# Varying a helical minibinder against methylmalonyl-CoA epimerase

The starting design is a 73-residue, three-helix minibinder modelled against a bacterial methylmalonyl-CoA epimerase.

Starting design: SHEEKTEARLLRMMKNALKLGRTGKASKKELKAILKSIYTFFAWFILGDGDTDELEAKFSSFEKEYKKLIKAA

Target: MYMKIDHIGIAVEDLEAGLEFYRDALGLEYKGQEEVEEQGVKVAFLKIGESKIELLEPLHEDSPIAKFLSKRGEGIHHIAYLVDNIDEKVSVMDAKGVRFIGDEPTEGAGNKKIIFIHPKSTKGVLTELCQPKN

Predicted complex (target, then binder):
């Protein structure tokens, strides 16, 4: 079964300050940014090999990223693993006692499937599984 | 607090999703996209934090009803 890190989300207070390190000092390839209003975040995308770094700046005080920053400061927010068959992976993990958020992967625009693993199963690391095409 | 404001937003997202689903006017695809957004928000909210039992119970009730609305759409 194929698997790799799809992205690592990093919460930052200020996107441009984060880019000064990740884009300018570390030298990652900047791929653009967008606002994701549903999550109340601005996201900057930086490519590294087959993976990405996503810098997450809160747009509003009611963003879950604003909550994260207020409690933990800047740092790694979540890790997403890309899998080739998310339904099969979830079935195997469920049989091993892994708790998920939701009963099955959800689909959005572009047929990308995702599911989050409940933090009680991941030793406190917010973890996402994703499949870019079903 | 950020936590109070973020929780209030999540609860409002769930309430609005149920309201939309109950109209019978939204497509199954549209309702599923909204569910993905709510799952993401909820997951980002409960990340490693203290006692979330009450919120998780509210989410479970929302999930049960909303999935019935998706099935009916």
């Amino acid at each position: 079964m194929y698997m790799k890190i799809d992205h690592i989300g990093i919460a930052v207070e200020d996107l441009e300050a984060g880019l000064e390190f990740y884009r300018d000092a570390l030298g990652l390839e900047y791929k653009g940014q967008e606002e994701v209003e549903e999550q109340g975040v601005k996201v900057a995308f930086l490519k590294i090999g087959e993976s990405k770094i996503e810098l997450l700046e809160p747009l509003h005080e009611d963003s879950p990223i604003a909550k994260f920053l207020s409690k933990r400061g800047e740092g790694i927010h979540h890790i997403a693993y890309l899998v080739d068959n998310i339904d099969e992976k979830v079935s195997v993990m469920d049989a091993k006692g892994v708790r998920f958020i939701g009963d099955e992967p959800t689909e959005g625009a572009g047929n990308k499937k995702i599911i989050f693993i409940h933090p009680k199963s991941t030793k406190g690391v917010l973890t996402e599984l994703c499949q870019p095409k079903n | 607090s950020h936590e109070e404001k973020t929780e209030a937003r999540l609860l409002r997202m769930m309430k609005n999703a149920l309201k939309l689903g109950r109209t019978g006017k939204a497509s199954k695809k549209e309702l599923k996209a909204i569910l993905k957004s709510i799952y993401t928000f909820f997951a980002w909210f409960i990340l490693g934090d203290g006692d979330t039992d009450e919120l998780e119970a509210k989410f479970s009730s929302f999930e049960k009803e909303y999935k019935k609305l998706i099935k009916a759409a």

All structures and changes in binding described here come from computation, not experiment.

The binder's helix 2 runs through the middle of the interface, placing Trp44 in a largely hydrophobic pocket. Helix 1 lies along the target's acidic Glu61–Asp62 loop and the helix after it, while helix 3 reaches target Asp103 and His118. Mutations always refer to the binder, and each variant is built on and compared with the running best, initially the starting design.

## Thr6Asn + Phe42Asp

Thr6 in helix 1 hydrogen-bonds to the target backbone at Asp62 and Ser63, and Phe42 in helix 2 rests against target Ile101. Predicted affinity falls sharply. No reliable pose emerges, so the new contacts are unknown, but a charge beside the hydrophobic isoleucine is plausibly costly.

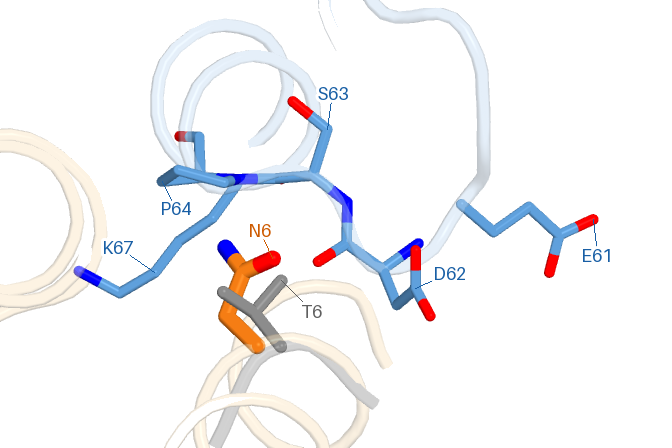
Thr6Asn laid onto the earlier pose near target Asp62 and Ser63, with the old side chain gray, the new orange and target residues blue. These views use one predicted model apiece and draw its polar contacts as dashes; the description keeps to bonds found in a majority of the models.

## Ile46Val + Leu47Met

At the end of helix 2, Ile46 touches target Ile101, His118 and Pro119, while Leu47 meets target Phe68, His77 and Leu126. Predicted affinity holds steady. Valine gives up the proline and methionine picks it up, apparently preserving the hydrophobic cover.

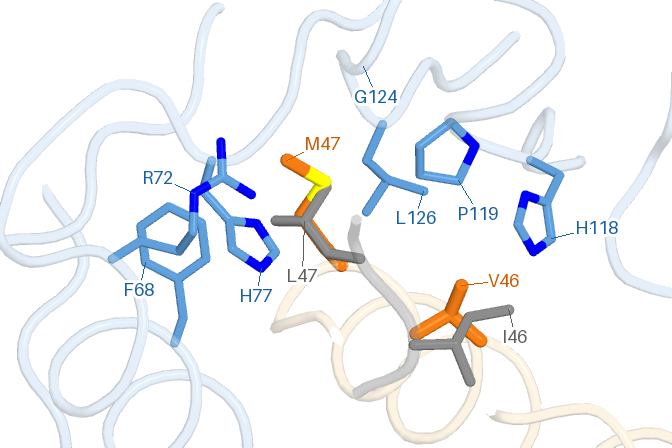
Ile46Val + Leu47Met beside target Phe68, His77, His118 and Pro119.

## Trp44Leu + Ile46Leu

Binder Trp44 fills the pocket that includes target Val41, Leu56, Ile65 and Phe116, and binder Ile46 covers the patch around target Pro119. With leucine at both, predicted affinity falls. Leu44 reaches only target Pro64 and His77, and Leu46 only target Ile101, so either loss of packing could be responsible.

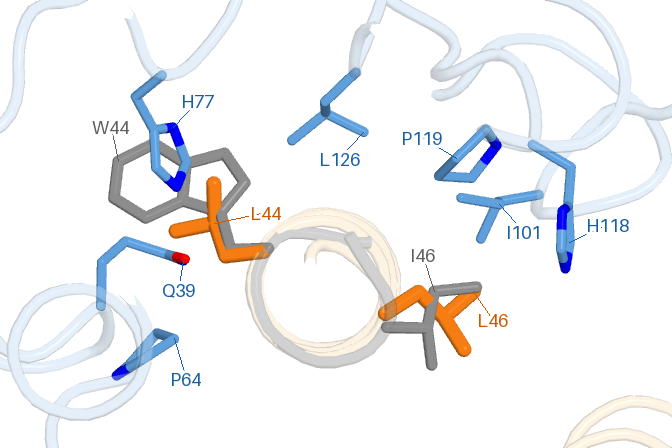
Trp44Leu + Ile46Leu with target Pro64, His77 and Ile101.

## Lys5Tyr + Glu56Asp

Lys5 in helix 1 forms a salt bridge with target Glu61, and Glu56 in helix 3 hydrogen-bonds to target His118. There is little change in predicted affinity. Tyrosine lies against the acidic loop, while the shorter aspartate finds no lasting partner, suggesting that neither polar link is essential.

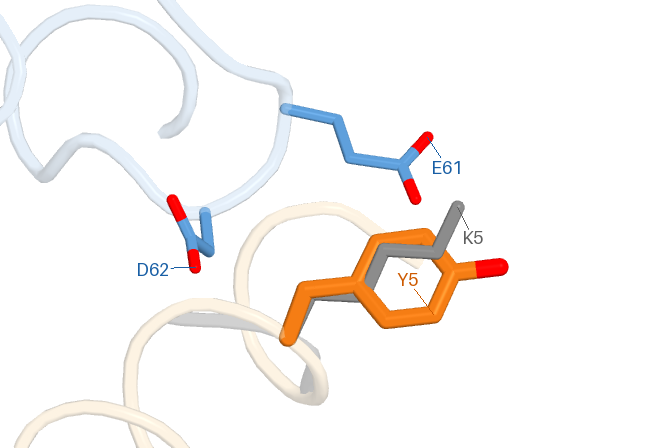
Lys5Tyr beside target Glu61 and Asp62.

## Thr6Ala + Lys36His

Binder Thr6 bonds to the acidic loop's backbone, and Lys36 in helix 2 leans on target Ile114. Predicted affinity rises, and this variant becomes the running best. Alanine only grazes the loop, but histidine hydrogen-bonds to target Thr106 and also touches Glu107, Gly108 and Ile114. The broader contact may help, as may reduced bulk at position 6; the two cannot be separated here.

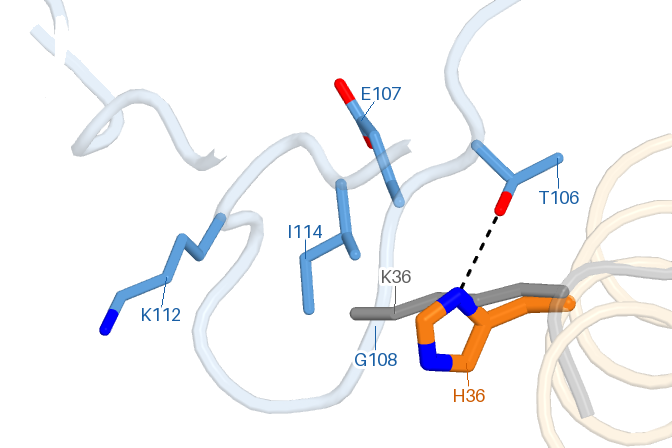
Lys36His with target Thr106, Glu107, Gly108 and Ile114.

## Arg9Tyr + Trp44Asn

Arg9 in helix 1 forms salt bridges with target Glu37 and Asp62, while binder Trp44 occupies the pocket. The result is a fall in predicted affinity. Tyrosine touches target Asp62 without pairing charges, binder Arg12 loses its bridge there too, and asparagine reaches only target Pro64 and His77. Lost electrostatics and an emptier pocket could both contribute.

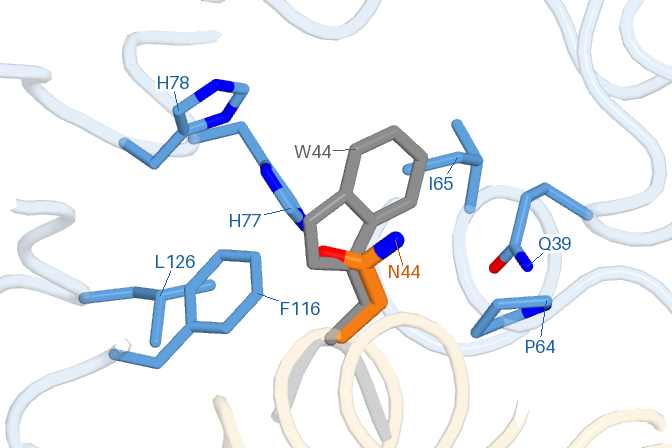
Trp44Asn among target Pro64, Ile65, His77 and Phe116.

## Ala6His + Phe42Asn

Binder Ala6 sits lightly against the acidic loop, and Phe42 covers target Ile101. Predicted affinity falls steeply. Histidine presses on target Asp62 and Pro64, asparagine scarcely reaches the isoleucine, and binder Arg9 and Arg12 lose salt bridges. The first variant likewise put a polar group at position 42, but both also alter position 6, so the cause remains ambiguous.

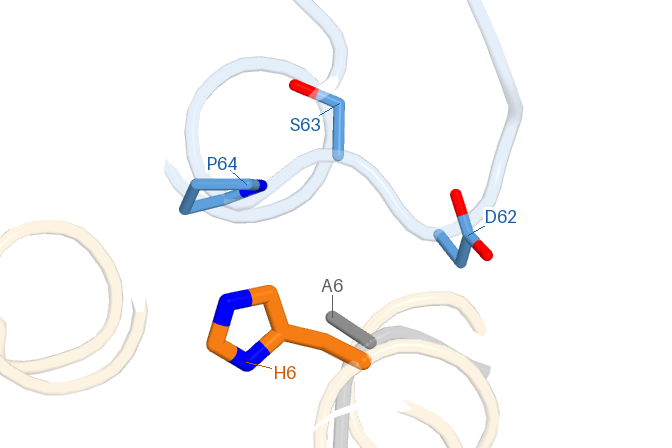
Ala6His against target Asp62, Ser63 and Pro64.

## His2Val + Leu35Phe

His2, near the binder's N-terminus, hydrogen-bonds to the backbone of target Glu61, and Leu35 in helix 2 touches target Thr106. Predicted affinity stays about level. Valine loses the bond but retains most of the packing, and phenylalanine meets the same threonine, so both positions seem tolerant.

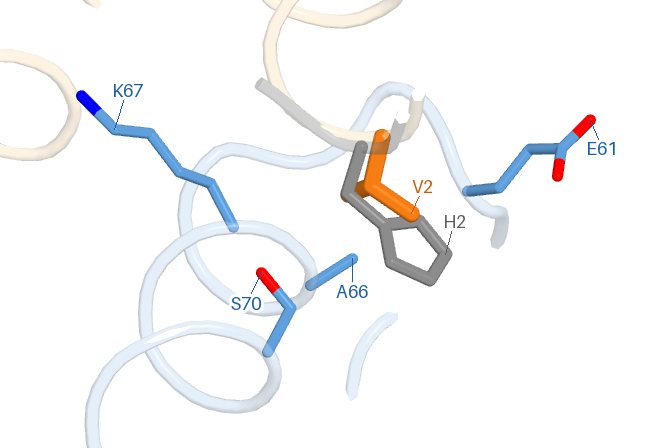
His2Val near target Glu61, Ala66, Lys67 and Ser70.

## Glu3Met + Ala6Met

In helix 1, Glu3 pairs with target Lys71 and Ala6 skims the acidic loop. Predicted affinity falls a long way. Met3 cannot form the salt bridge, while Met6 contacts target Asp62, Ser63, Pro64 and Lys67. Binder Arg9 and Arg12 lose the same bridges as with histidine at position 6, which suggests that bulk here displaces helix 1.

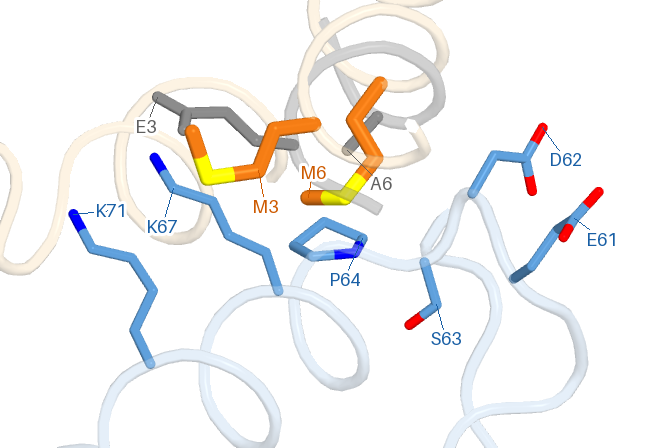
Glu3Met + Ala6Met with target Asp62, Pro64, Lys67 and Lys71.

## Leu47Ala

In the running best, Leu47 lies against target Phe68, His77, Pro119 and Leu126. On trimming it, predicted affinity rises, and the mutation is carried forward. Alanine retains all these neighbours except the proline. Binder Ala43 now reaches target Leu126, and binder Trp44 gains a backbone hydrogen bond to target His77, so the smaller side chain probably lets helix 2 seat more closely.

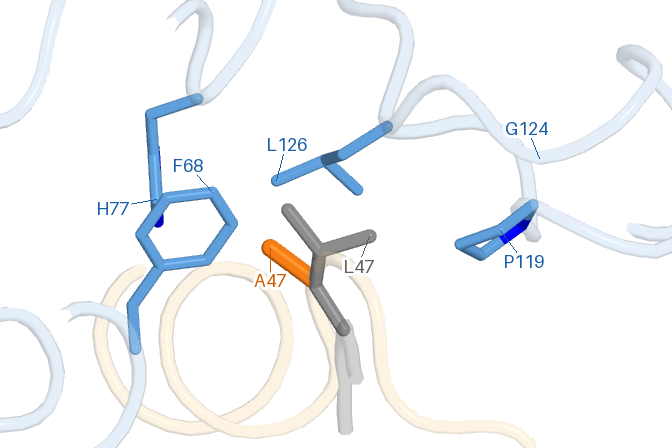
Leu47Ala beside target Phe68, His77, Pro119 and Leu126.

## Lys5Thr + Phe41Tyr

Binder Lys5 pairs with target Glu61, and Phe41 in helix 2 sits against target Gln39 and Pro64. Here predicted affinity falls. Tyrosine adds a hydrogen bond to the backbone of target Asp62, while threonine loses the salt bridge and nearly all packing. Perhaps that loss dominates, or the hydroxyl's new bond fails to repay the cost of shedding water.

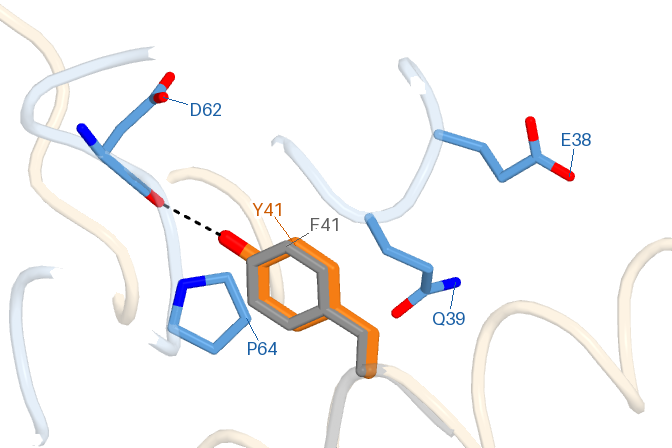
Phe41Tyr with target Gln39, Asp62 and Pro64.

## Tyr39Gln + Ala43Arg

On helix 2, Tyr39 touches target Gly102 and Thr106, and Ala43 nestles against target Ile101, Phe116 and Leu126. Predicted affinity falls with this pair. Arginine hydrogen-bonds to target Thr106 but retains only Phe116 of its old neighbours, and glutamine makes little contact. A long, charged side chain probably suits this hydrophobic spot poorly.

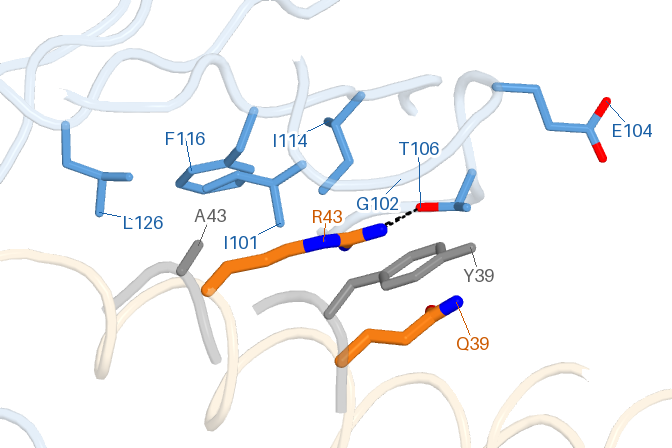
Tyr39Gln + Ala43Arg near target Ile101, Thr106 and Phe116.

## Lys5His + Glu56Lys

Binder Lys5 and Glu56 form salt bridges with target Glu61 and Arg99, respectively. Predicted affinity is essentially unchanged. Histidine stays against the acidic loop, as tyrosine does, hinting that packing matters more than charge there. The new lysine sits near the like-charged target Arg99 without an evident penalty.

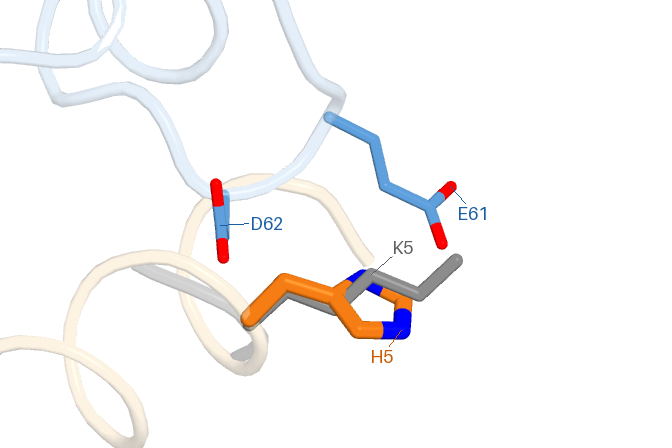
Lys5His beside target Glu61 and Asp62.

## Glu63Leu

Glu63 in helix 3 hydrogen-bonds to the backbone of target Asp103, close to that residue's negative charge. The swap leaves predicted affinity much the same. Leucine hardly reaches the aspartate, so losing a bond and relieving a repulsion may cancel out.

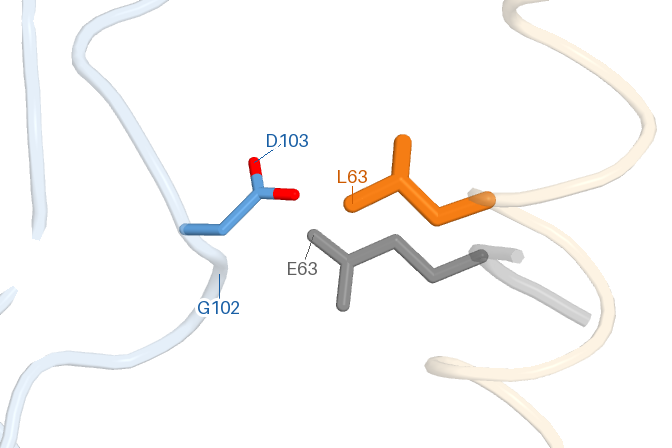
Glu63Leu near target Gly102 and Asp103.

## Phe45Tyr + Ile46Val

On helix 2, Phe45 meets target Lys67 through packing and a backbone hydrogen bond, and Ile46 touches target Ile101, His118 and Pro119. Predicted affinity barely moves. Both replacements preserve these contacts, as might be expected of conservative mutations.

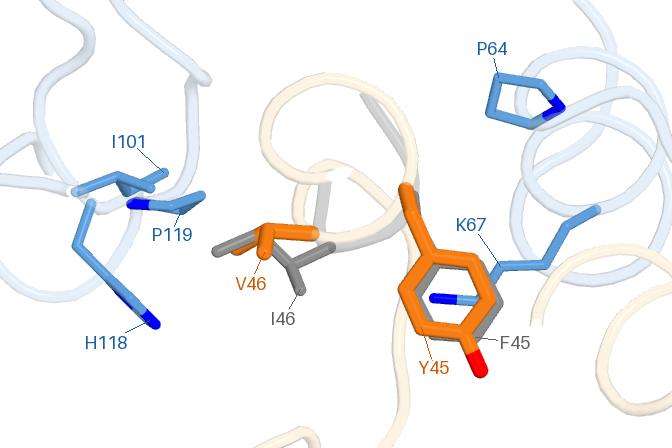
Phe45Tyr + Ile46Val with target Lys67, Ile101, His118 and Pro119.

## Tyr39Val + Phe42Leu

Binder Tyr39 lies over target Gly102 and Thr106, and binder Phe42 over target Ile101. Predicted affinity rises, and both mutations join the running best. Valine touches target Ile101 and Thr106, while leucine keeps the isoleucine contact. Compact aliphatic side chains may fit this surface better than rings, although neither mutation is tested alone.

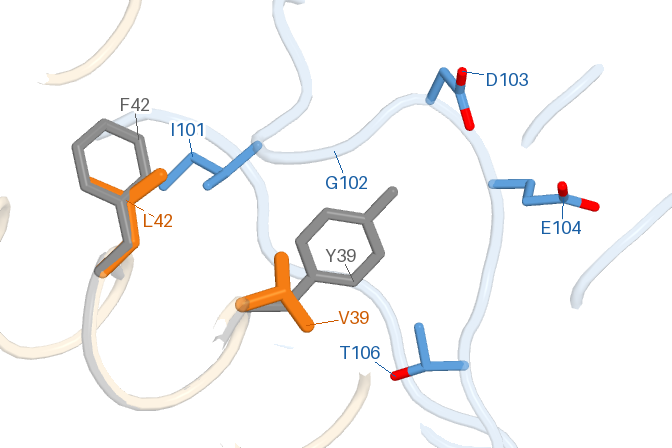
Tyr39Val + Phe42Leu beside target Ile101, Gly102 and Thr106.

## Ala43Val

The methyl group of binder Ala43 faces target Ile101, Phe116 and Leu126. Predicted affinity falls sharply. Valine has the same neighbours, but binder Val39 and Leu42 lose touch with target Ile101. The space is probably too tight for branching next to the backbone; arginine, whose variant suffers less, may be able to bend away.

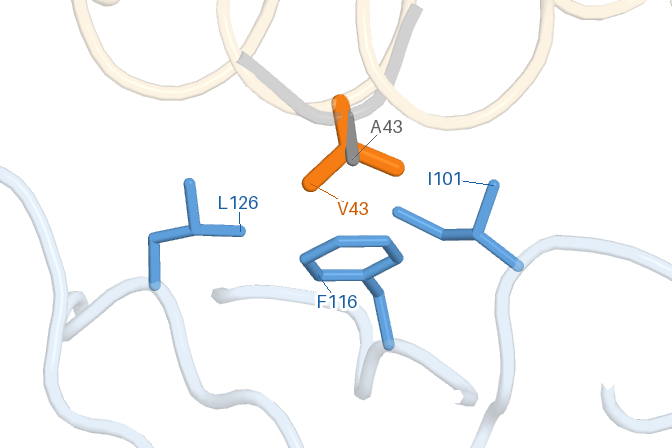
Ala43Val among target Ile101, Phe116 and Leu126.

## Thr40Ile + Trp44Ser

Binder Thr40 touches target Gln39 and Phe116, a helical turn from binder Trp44 in its pocket. Predicted affinity remains about the same. Serine gives up most pocket contacts but touches target Pro64 and hydrogen-bonds to His77, while isoleucine adds target Ile114. These may compensate, though the contacts do not fully explain why losing tryptophan is tolerated here.

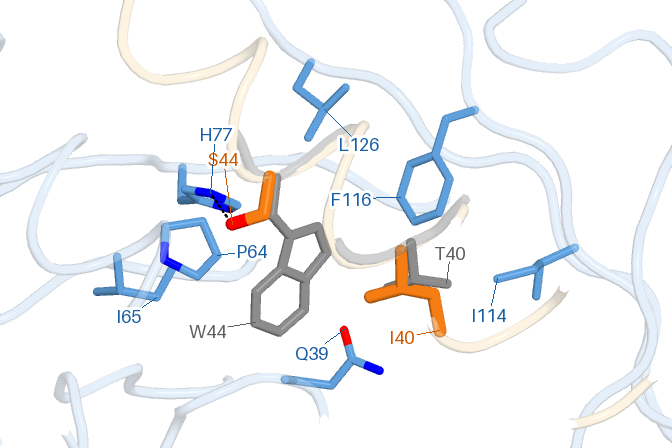
Thr40Ile + Trp44Ser with target Pro64, His77, Ile114 and Phe116.

## Phe45Tyr + Asp53Glu

Binder Phe45 rests on target Lys67, and Asp53 in helix 3 brushes target Arg99 and Lys120. No appreciable change in predicted affinity follows. Tyrosine preserves the lysine contacts and glutamate has no steady partner, so neither appears to add anything useful.

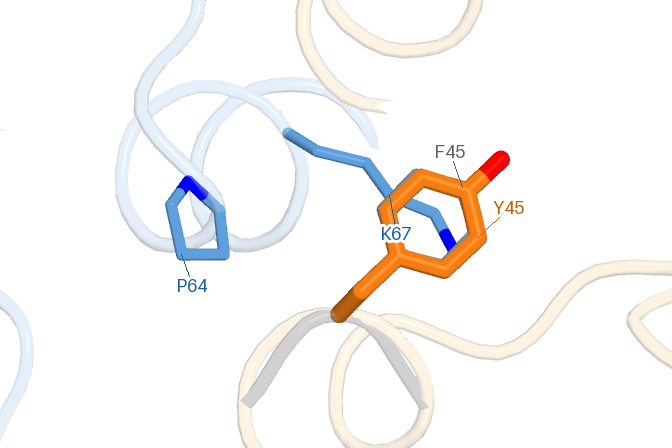
Phe45Tyr beside target Pro64 and Lys67.

## Thr6Ala + Lys36His + Tyr39Val + Phe42Leu + Leu47Ala

The overall best design carries these five mutations. Its predicted affinity is far above that of the start, and its interface is modelled with confidence.

Final design: SHEEKAEARLLRMMKNALKLGRTGKASKKELKAILHSIVTFLAWFIAGDGDTDELEAKFSSFEKEYKKLIKAA

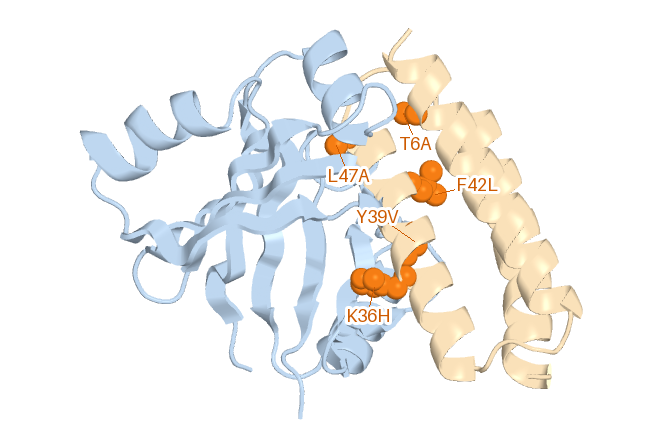
The final complex, with the target pale blue, the binder pale orange and the side chains that differ from the start as orange spheres.

## What this target wants from a binder

The predictions favor a closely seated, largely hydrophobic helix 2. The clearest evidence, from single mutations, supports alanine at binder positions 43 and 47, next to target Leu126. Paired mutations support compact hydrophobic residues at 39 and 42 over target Ile101, histidine at 36 beside target Thr106, and retaining phenylalanine at 41. Tryptophan at 44 fills the pocket best among the residues tried, though serine is tolerated alongside isoleucine at 40.

On helix 1, the favored arrangement is a small residue at 6, with binder Arg9 and Arg12 pairing with the target's acidic side chains. Binder positions 2, 35, 45, 53, 56 and 63 accept the replacements tried, and 46 accepts valine. The predictions argue against enlarging position 43 and, less directly, against bulk at 6 or polar groups at 42.